The target is the phosphocarrier protein HPr from Planctomycetota.

Target sequence: MNEQIVRRIVVITNEQGLHARPAQLMARLALQFESIIDLVRDNQRVDAKSILHMLTLGADQGTELIIEAKGPDAEEALDALVRLVESEFESNETMSQEKSG

Starting antibody Fv, numbered sequentially along each chain: VH: EVQLVQSGAEVKKPGESLKISCKGSGYDAIFHRMGWVRQMPGKGLEWMGYIIPFVSLIRYSEKFKVQVTISADKSISTAYLQWSSLKASDTAMYYCARRYYEGGLSLRIDVWGQGTLVTVSS VL: DIVMTQTPLSLSVTPGQPASISCRSSQSLVNSKGYIYLHWYLQKPGQSPQLLIYEASKRFSGVPDRFSGSGSGTDFTLKISRVEAEDVGVYYCMQNFQGLLTFGQGTKVEIK

Co-folded model of the target and the binder:
Amino acid sequence: MNEQIVRRIVVITNEQGLHARPAQLMARLALQFESIIDLVRDNQRVDAKSILHMLTLGADQGTELIIEAKGPDAEEALDALVRLVESEFESNETMSQEKSG
Amino acid sequence: EVQLVQSGAEVKKPGESLKISCKGSGYDAIFHRMGWVRQMPGKGLEWMGYIIPFVSLIRYSEKFKVQVTISADKSISTAYLQWSSLKASDTAMYYCARRYYEGGLSLRIDVWGQGTLVTVSS
Amino acid sequence: DIVMTQTPLSLSVTPGQPASISCRSSQSLVNSKGYIYLHWYLQKPGQSPQLLIYEASKRFSGVPDRFSGSGSGTDFTLKISRVEAEDVGVYYCMQNFQGLLTFGQGTKVEIK
């Protein structure tokens, strides 16, 4: 009934990979959705709503991941998270280095 | 502490464009769904759609897909609702709304803006 | 879309008397884990709507205990045990099942 799983392949392109800051952004965004959301790498599956779980992936620059979502807002969740990855976690460089000002 | 502050009332003529705003403060606004609700004079509440500003993810209810544009400027935690060509039937009160989610299942509206009255008449 | 039907559309109440508002949905608002996607809002004259009851029966912070909600599936009820002057306004049920939001037509509550 609500068994549909939606998947997208993404590539980590930011220089430092899926480290603490990108994992935090992923979790903050993923927590806005009801769906179960997993990141999948080879044989490893982690909860995209858990910073600590995502850090165990060791997803460096160039790593290919599958984002899987299951639930009533799965398409929406997938769209949001793919946008975040493709933007290279858009705010992490400018935010982490403190803006001149 | 959590606030949604909207731009002021507008009086417009048919065919004019308009952009109204809603600024979120006191919470992590750009990661949350910021939505819009219409209330026509003497009528009930109608959900229009939302944006997640951080990633520019936009969803419209079917009725409003071609009538309005939802956008945001995440640098100032502000969502916008805009019309390219107003009609008299766009006369209404427009509320922005935060859809709550805190690890739970319900994405209910828990915070409302003060409303922006838009009047479109010749 | 899920259709939300409120009855009555208007209610005139003597102060201190009870009031009851019904909300019916065109399909079940309960998921497989038993969560209920039905909420009640009050819009006082000249004000923005405010949340009263969430998940059918849970009172939002600061809401007096004279307000109670009940129901499951497709039939829901909001009750005010003793109506006060400050309770006037329009009451709306709202569903948010599966990411869709729709409101009932509203029930206007007035003091006689």
């Amino acid at each position: 009934m609500n068994e549909q799983i939606v998947r997208r392949i993404v590539v980590i392109t930011n220089e430092q990979g899926l480290h603490a800051r990108p994992a935090q952004l992923m979790a903050r965004l993923a927590l806005q959705f009801e769906s179960i959301i997993d990141l999948v790498r080879d044989n490893q599956r982690v909860d995209a709503k858990s910073i600590l779980h995502m850090l165990t992936l060791g997803a460096d620059q160039g790593t290919e991941l599958i984002i899987e979502a299951k639930g009533p807002d799965a398409e929406e969740a997938l769209d949001a998270l793919v946008r975040l990855v493709e933007s290279e976690f858009e705010s992490n460089e400018t935010m982490s280095q403190e803006k001149s000002g | 502490e959590v606030q949604l502050v909207q731009s002021g009332a507008e009086v417009k003529k048919p065919g004019e464009s308009l952009k109204i705003s809603c600024k979120g403060s006191g919470y992590d606004a750009i990661f949350h769904r910021m939505g819009w609700v219409r209330q026509m004079p003497g009528k009930g509440l109608e959900w229009m759609g939302y944006i997640i500003p951080f990633v520019s993810l936009i969803r419209y209810s079917e009725k409003f897909k071609v009538q309005v544009t939802i956008s945001a400027d995440k640098s100032i935690s502000t969502a916008y609702l805009q019309w390219s060509s107003l009609k008299a039937s766009d006369t209404a009160m427009y509320y922005c709304a935060r859809r709550y989610y805190e690890g739970g299942l319900s994405l209910r509206i828990d915070v409302w803006g003060q409303g922006t009255l838009v009047t479109v008449s010749s | 879309d899920i259709v939300m039907t409120q009855t009555p559309l208007s209610l005139s109440v003597t102060p201190g008397q009870p009031a009851s508002i019904s909300c019916r949905s065109s399909q079940s608002l309960v998921n497989s884990k038993g969560y209920i996607y039905l909420h009640w809002y009050l819009q006082k004259p000249g004000q923005s709507p405010q949340l009263l009851i969430y998940e059918a029966s849970k009172r939002f912070s600061g809401v007096p205990d004279r307000f109670s909600g009940s129901g499951s599936g497709t039939d829901f009820t909001l009750k005010i045990s003793r109506v006060e002057a400050e309770d006037v306004g329009v009451y709306y049920c709202m569903q948010n099942f599966q990411g869709l939001l729709t409101f009932g037509q509203g029930t206007k509550v007035e003091i006689k």

All structures and outcomes here were computed, not measured in an assay.

The first variant swapped heavy-chain Val55 to Met and was predicted to bind far more weakly than the starting design. In CDR-H2, Val55 had nestled against the target's helical residues Leu29, Ala80, Arg83 and Leu84. The longer methionine may not fit there, though the model gave no reliable placement of the antibody to show this.

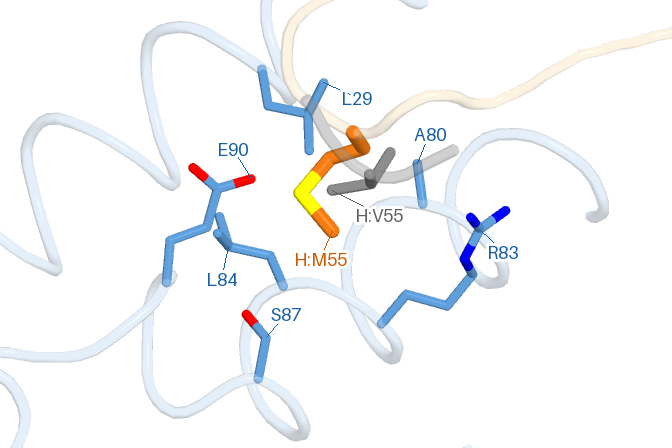
Heavy-chain Val55 to Met, with the old side chain in gray, the new one in orange and target residues including Leu29, Ala80, Arg83 and Leu84 in blue. Dashes in these pictures mark polar contacts in a single prediction; some don't hold up in repeat predictions, and the text doesn't count them.

Swapping heavy-chain Phe31 to Leu, in CDR-H1, was strongly disfavored by the calculation. The phenylalanine had rested on target Arg28 and Leu29. The variant's complex was too uncertain to interpret, but leucine plausibly covers that stretch of helix less well than a broad, flat ring.

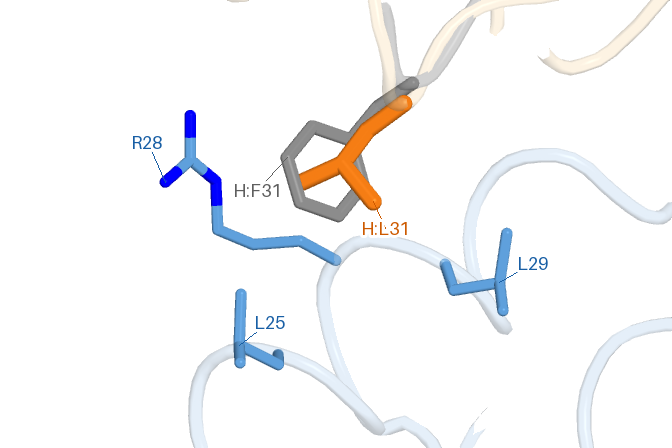
Heavy-chain Phe31 to Leu, beside target Leu25, Arg28 and Leu29.

A variant combining heavy-chain Phe31 to Ile with light-chain Tyr37 to Phe was far less likely to bind, by the model. It removed both the ring lying on target Arg28 and Leu29 and the hydroxyl of a CDR-L1 tyrosine that had hydrogen-bonded to target Glu34. Either loss could have mattered, and no dependable structure emerged. The starting design remained the parent sequence.

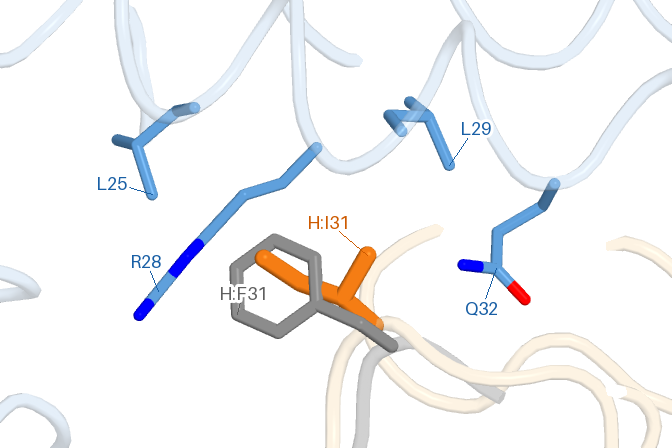
Heavy-chain Phe31 to Ile, beside target Leu25, Arg28, Leu29 and Gln32.

With light-chain Tyr35 to Lys, the antibody was predicted to bind more tightly. This CDR-L1 tyrosine had made no consistent contact, whereas lysine formed a salt bridge with Glu34 in a target loop. The new charge pair apparently outweighed the loss of packing between heavy-chain Tyr101 and target Leu31 and Gln32. Lys35 entered the parent sequence.

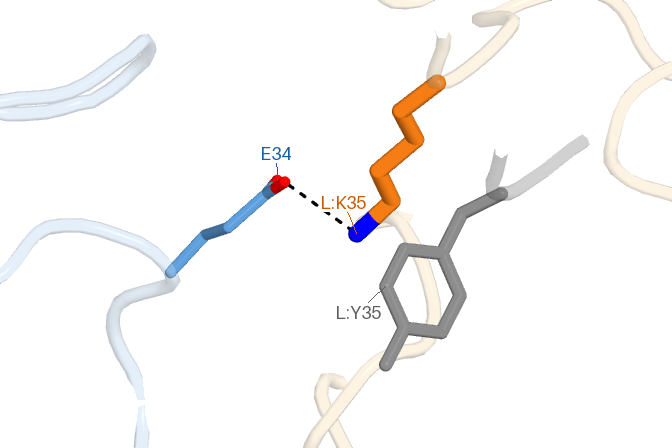
Light-chain Tyr35 to Lys, shown with target Glu34.

Heavy-chain Asp28 to Glu and Arg59 to Asn were together disfavored by the calculation. In CDR-H1, glutamate preserved the aspartate's salt bridge to target Arg28. In CDR-H2, asparagine gave up the arginine's salt bridge to target Asp79 and only grazed Glu76. That lost pairing seemed the likelier cause, although neither swap was tested alone.

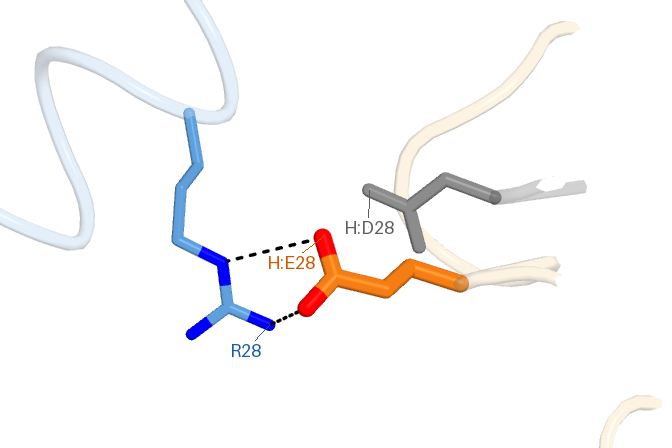
Heavy-chain Asp28 to Glu, shown with target Arg28.

Two CDR-H3 swaps, heavy-chain Leu105 to Thr and Leu107 to Gln, made binding more likely, by the model. Leu107 had only skimmed target Gln32 and Asp73, while glutamine's amide hydrogen-bonded to Asp73. Position 105 went from no regular contact to a faint one with target Glu34, and heavy-chain Tyr101 regained its packing on target Gln32. Polar side chains probably suited these acidic loops better than leucines, and both swaps were carried forward.

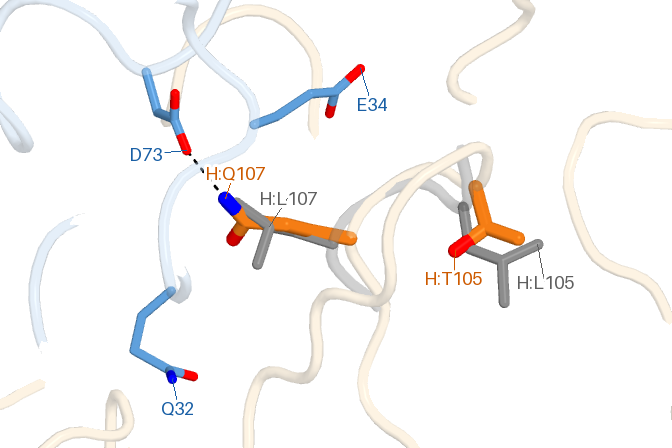
Heavy-chain Leu105 to Thr and Leu107 to Gln, near target Gln32, Glu34 and Asp73.

The variant carrying heavy-chain Arg33 to His and Ile52 to Met was predicted to bind much more weakly. From CDR-H1, Arg33 had formed salt bridges with target Asp73 and Glu76, hydrogen-bonded to the Gln32 backbone and leaned on Phe33. Histidine, shorter and mostly neutral, kept only the Phe33 contact. In CDR-H2, position 52 shifted from target Phe33 to Leu29, while heavy-chain Phe31 and Val55 lost Leu29 and heavy-chain Ser56 lost its backbone bond to target Arg83. Both the missing charge and the disturbed packing may have contributed.

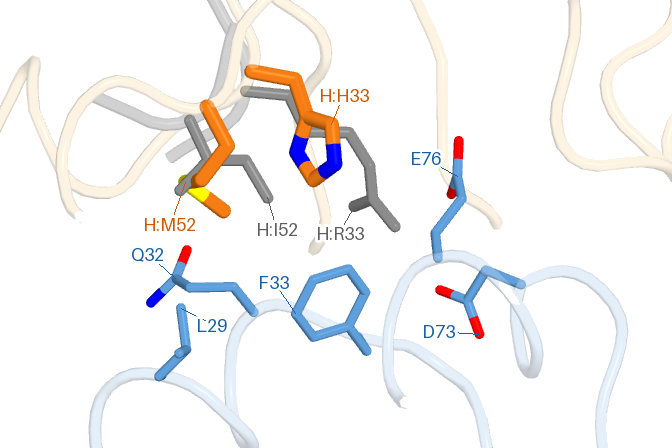
Heavy-chain Arg33 to His and Ile52 to Met, among target Leu29, Gln32, Phe33, Asp73 and Glu76.

Pairing heavy-chain Arg59 to Ala with Gln107 to Tyr was heavily disfavored by the calculation. Tyrosine kept the hydrogen bond to target Asp73, added others to the backbone of Gln32 and Glu34, and lay against Phe33 and Asp73. Alanine, however, could not replace the salt bridge to target Asp79, and heavy-chain Val55 and Tyr101 came away from target Leu29 and Gln32, respectively. Losing Arg59 again coincided with a setback, but the bulky tyrosine may also have carried a cost. Neither swap was kept.

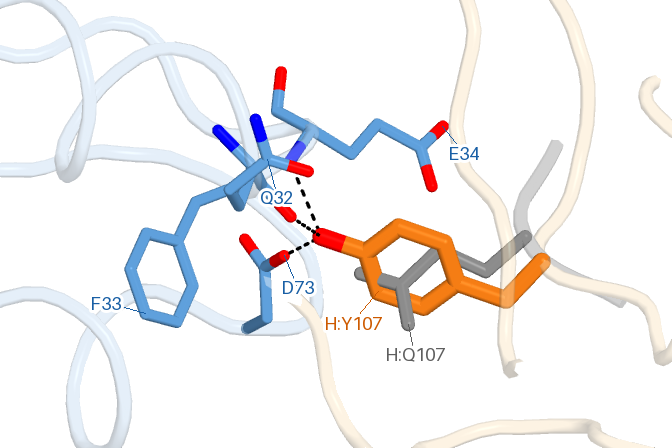
Heavy-chain Gln107 to Tyr, among target Gln32, Phe33, Glu34 and Asp73.

Heavy-chain Phe54 to Leu, together with light-chain Gly99 to Arg, gave tighter predicted binding. In CDR-H2, Phe54 had contacted target Leu25 and Leu84, and the smaller leucine settled against Leu29, Leu84 and Ser91. Neighboring heavy-chain Val55 let go of target Leu29 but gained a backbone hydrogen bond to Arg83. In CDR-L3, glycine's marginal contacts with target Pro72 and Glu76 gave way to an equally marginal one between arginine and target Glu75. A better-seated loop or added positive charge near an acidic patch could explain the gain. Both swaps joined the parent sequence.

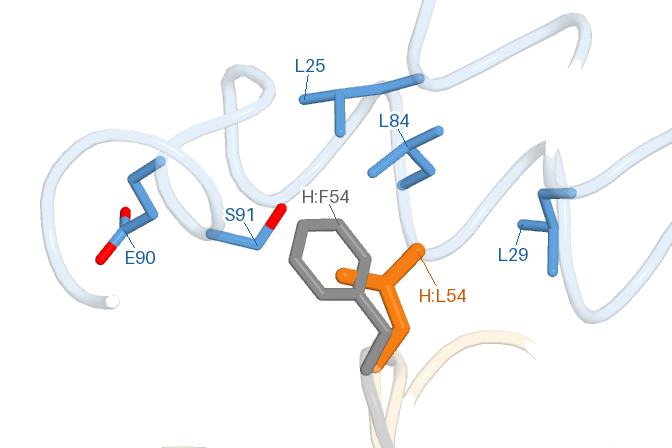
Heavy-chain Phe54 to Leu, with target Leu25, Leu29, Leu84, Glu90 and Ser91.

Light-chain Phe97 to Gly left predicted binding about the same. The CDR-L3 ring had covered target Met1, which glycine hardly reached. Light-chain Lys35 gained packing against target Glu34, while heavy-chain Val55 lost its backbone bond to target Arg83. Contact with the target's chain end seemed to be worth little, and the parent sequence retained Phe97.

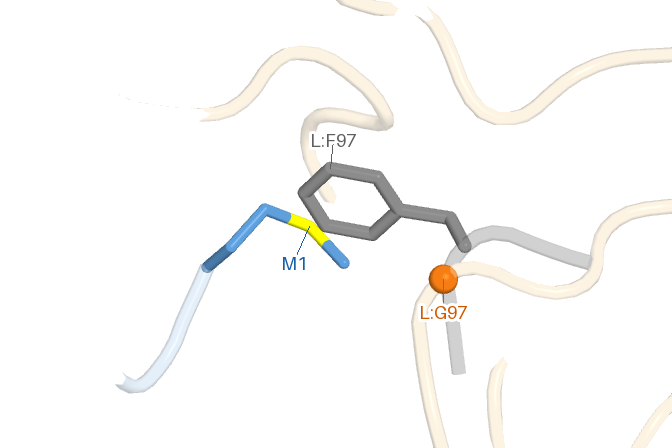
Light-chain Phe97 to Gly, shown with target Met1.

The swap of heavy-chain Ser56 to Ile was neither favored nor disfavored by the calculation. Both residues bonded to target Arg83 through their own backbone, which may be why the side chain mattered little. Heavy-chain Val55 lost its bond to that arginine and heavy-chain Leu57 lost contact with target Glu76, without evident net cost. Ser56 stayed.

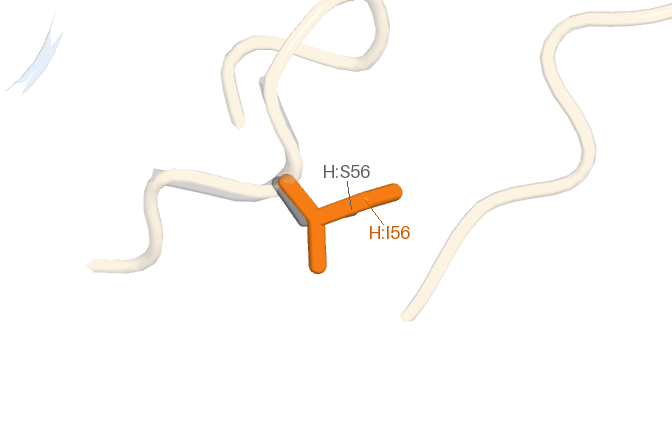
Heavy-chain Ser56 to Ile, with no target residue near enough to be drawn.

Heavy-chain Asp28 to Gln plus Phe31 to Tyr made the antibody much less likely to bind, by the model. Glutamine reduced the salt bridge with target Arg28 to a hydrogen bond. Tyrosine kept the ring's contacts with target Leu25 and Arg28 and gained hydrogen bonds to Arg21 and Gln32, but lost Leu29. Farther off, heavy-chain Tyr101 picked up target Leu31 and heavy-chain Gln107 lost its bond to target Asp73. The new contacts apparently could not make up for the lost charge pair and nonpolar packing.

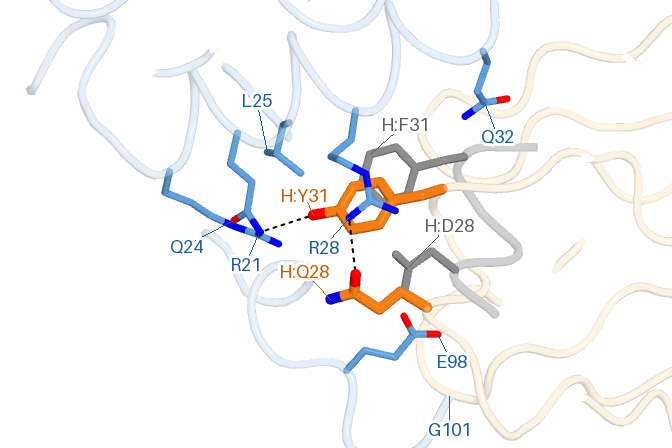
Heavy-chain Asp28 to Gln and Phe31 to Tyr, with target residues including Arg21, Leu25, Arg28 and Gln32.

A variant with light-chain Lys35 to Asn and Tyr37 to Phe was predicted to bind far more weakly. Both original residues had held target Glu34, lysine by a salt bridge and tyrosine by a hydrogen bond and packing. Asparagine made no lasting contact and phenylalanine merely brushed the glutamate. Stripping the carboxylate of both partners probably explained the drop, despite a new bond from heavy-chain Gln107 to the target's Gln32 backbone.

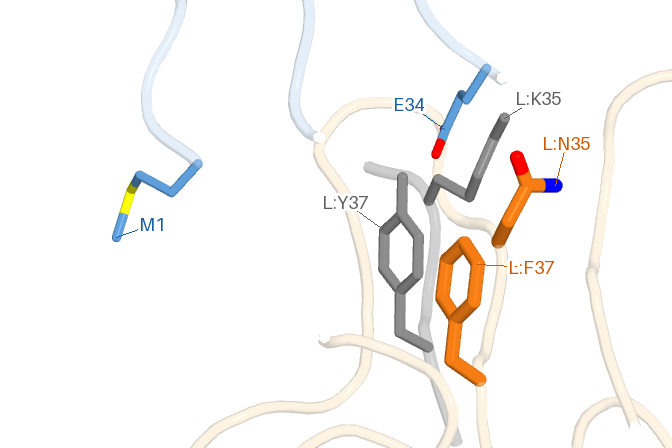
Light-chain Lys35 to Asn and Tyr37 to Phe, near target Met1 and Glu34.

Swapping heavy-chain Tyr50 to Asn and Leu57 to Met, both in CDR-H2, lowered the modelled likelihood of binding. Methionine kept leucine's contacts with target Glu76, Asp79, Ala80 and Arg83 and added Phe33. The short asparagine lost tyrosine's hydrogen bond and packing with target Glu76. Heavy-chain Gln107 gained a bond to the target's Gln32 backbone, but heavy-chain Arg33 lost its salt bridge to target Asp73. A looser hold on these acids was a plausible cause.

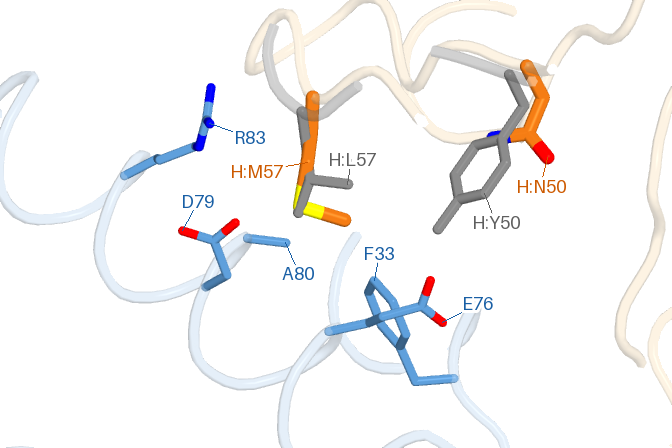
Heavy-chain Tyr50 to Asn and Leu57 to Met, with target Phe33, Glu76, Asp79, Ala80 and Arg83.

Heavy-chain Asp28 to Ile combined with Arg33 to Tyr was strongly disfavored by the calculation. Isoleucine traded the salt bridge to target Arg28 for a glancing contact. Tyrosine still met target Phe33 and hydrogen-bonded to Glu76, but lacked arginine's salt bridges and its bond to the target's Gln32 backbone. Extra packing, by heavy-chain Phe31 on target Gln32 and light-chain Arg99 on target Glu76, seemed a poor substitute for the missing charges. The parent sequence stood.

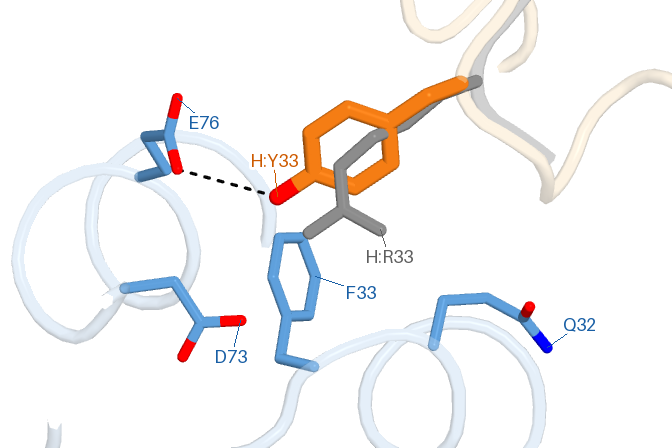
Heavy-chain Arg33 to Tyr, among target Gln32, Phe33, Asp73 and Glu76.

The best design overall carried heavy-chain Phe54 to Leu, Leu105 to Thr and Leu107 to Gln, with light-chain Tyr35 to Lys and Gly99 to Arg. It was predicted to bind far more tightly than the start, and its interface was modelled with confidence.

Its sequence: VH: EVQLVQSGAEVKKPGESLKISCKGSGYDAIFHRMGWVRQMPGKGLEWMGYIIPLVSLIRYSEKFKVQVTISADKSISTAYLQWSSLKASDTAMYYCARRYYEGGTSQRIDVWGQGTLVTVSS VL: DIVMTQTPLSLSVTPGQPASISCRSSQSLVNSKGKIYLHWYLQKPGQSPQLLIYEASKRFSGVPDRFSGSGSGTDFTLKISRVEAEDVGVYYCMQNFQRLLTFGQGTKVEIK

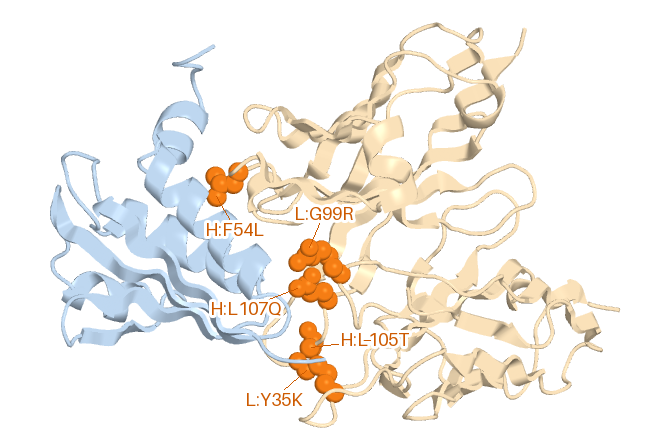
The whole final complex, with the target in pale blue, the antibody in pale orange and side chains that differ from the start as orange spheres.

Against this target, the predictions favored matched charges around closely fitted nonpolar packing. The target's Asp73, Glu75, Glu76 and Asp79 were best met by arginines at heavy-chain 33 and 59, supported by hydrogen bonds from heavy-chain Tyr50 and Gln107. Target Glu34 was best served by lysine at light-chain 35 beside a tyrosine at 37, and target Arg28 by an acid at heavy-chain 28. Of these preferences, only the lysine was isolated by a single swap.

For packing, the calculation favored phenylalanine at heavy-chain 31 and a compact valine at 55, accompanied by aliphatic residues at 52, 54 and 57. Heavy-chain Tyr101 lay across target Gln32, Phe33 and Glu34 but was never varied, while heavy-chain 56 and light-chain 97 each tolerated a very different side chain. The changes to avoid, by the model, were lengthening heavy-chain Val55, removing the ring of heavy-chain Phe31, and trading salt bridges for neutral contacts, even when the variant gained hydrogen bonds elsewhere.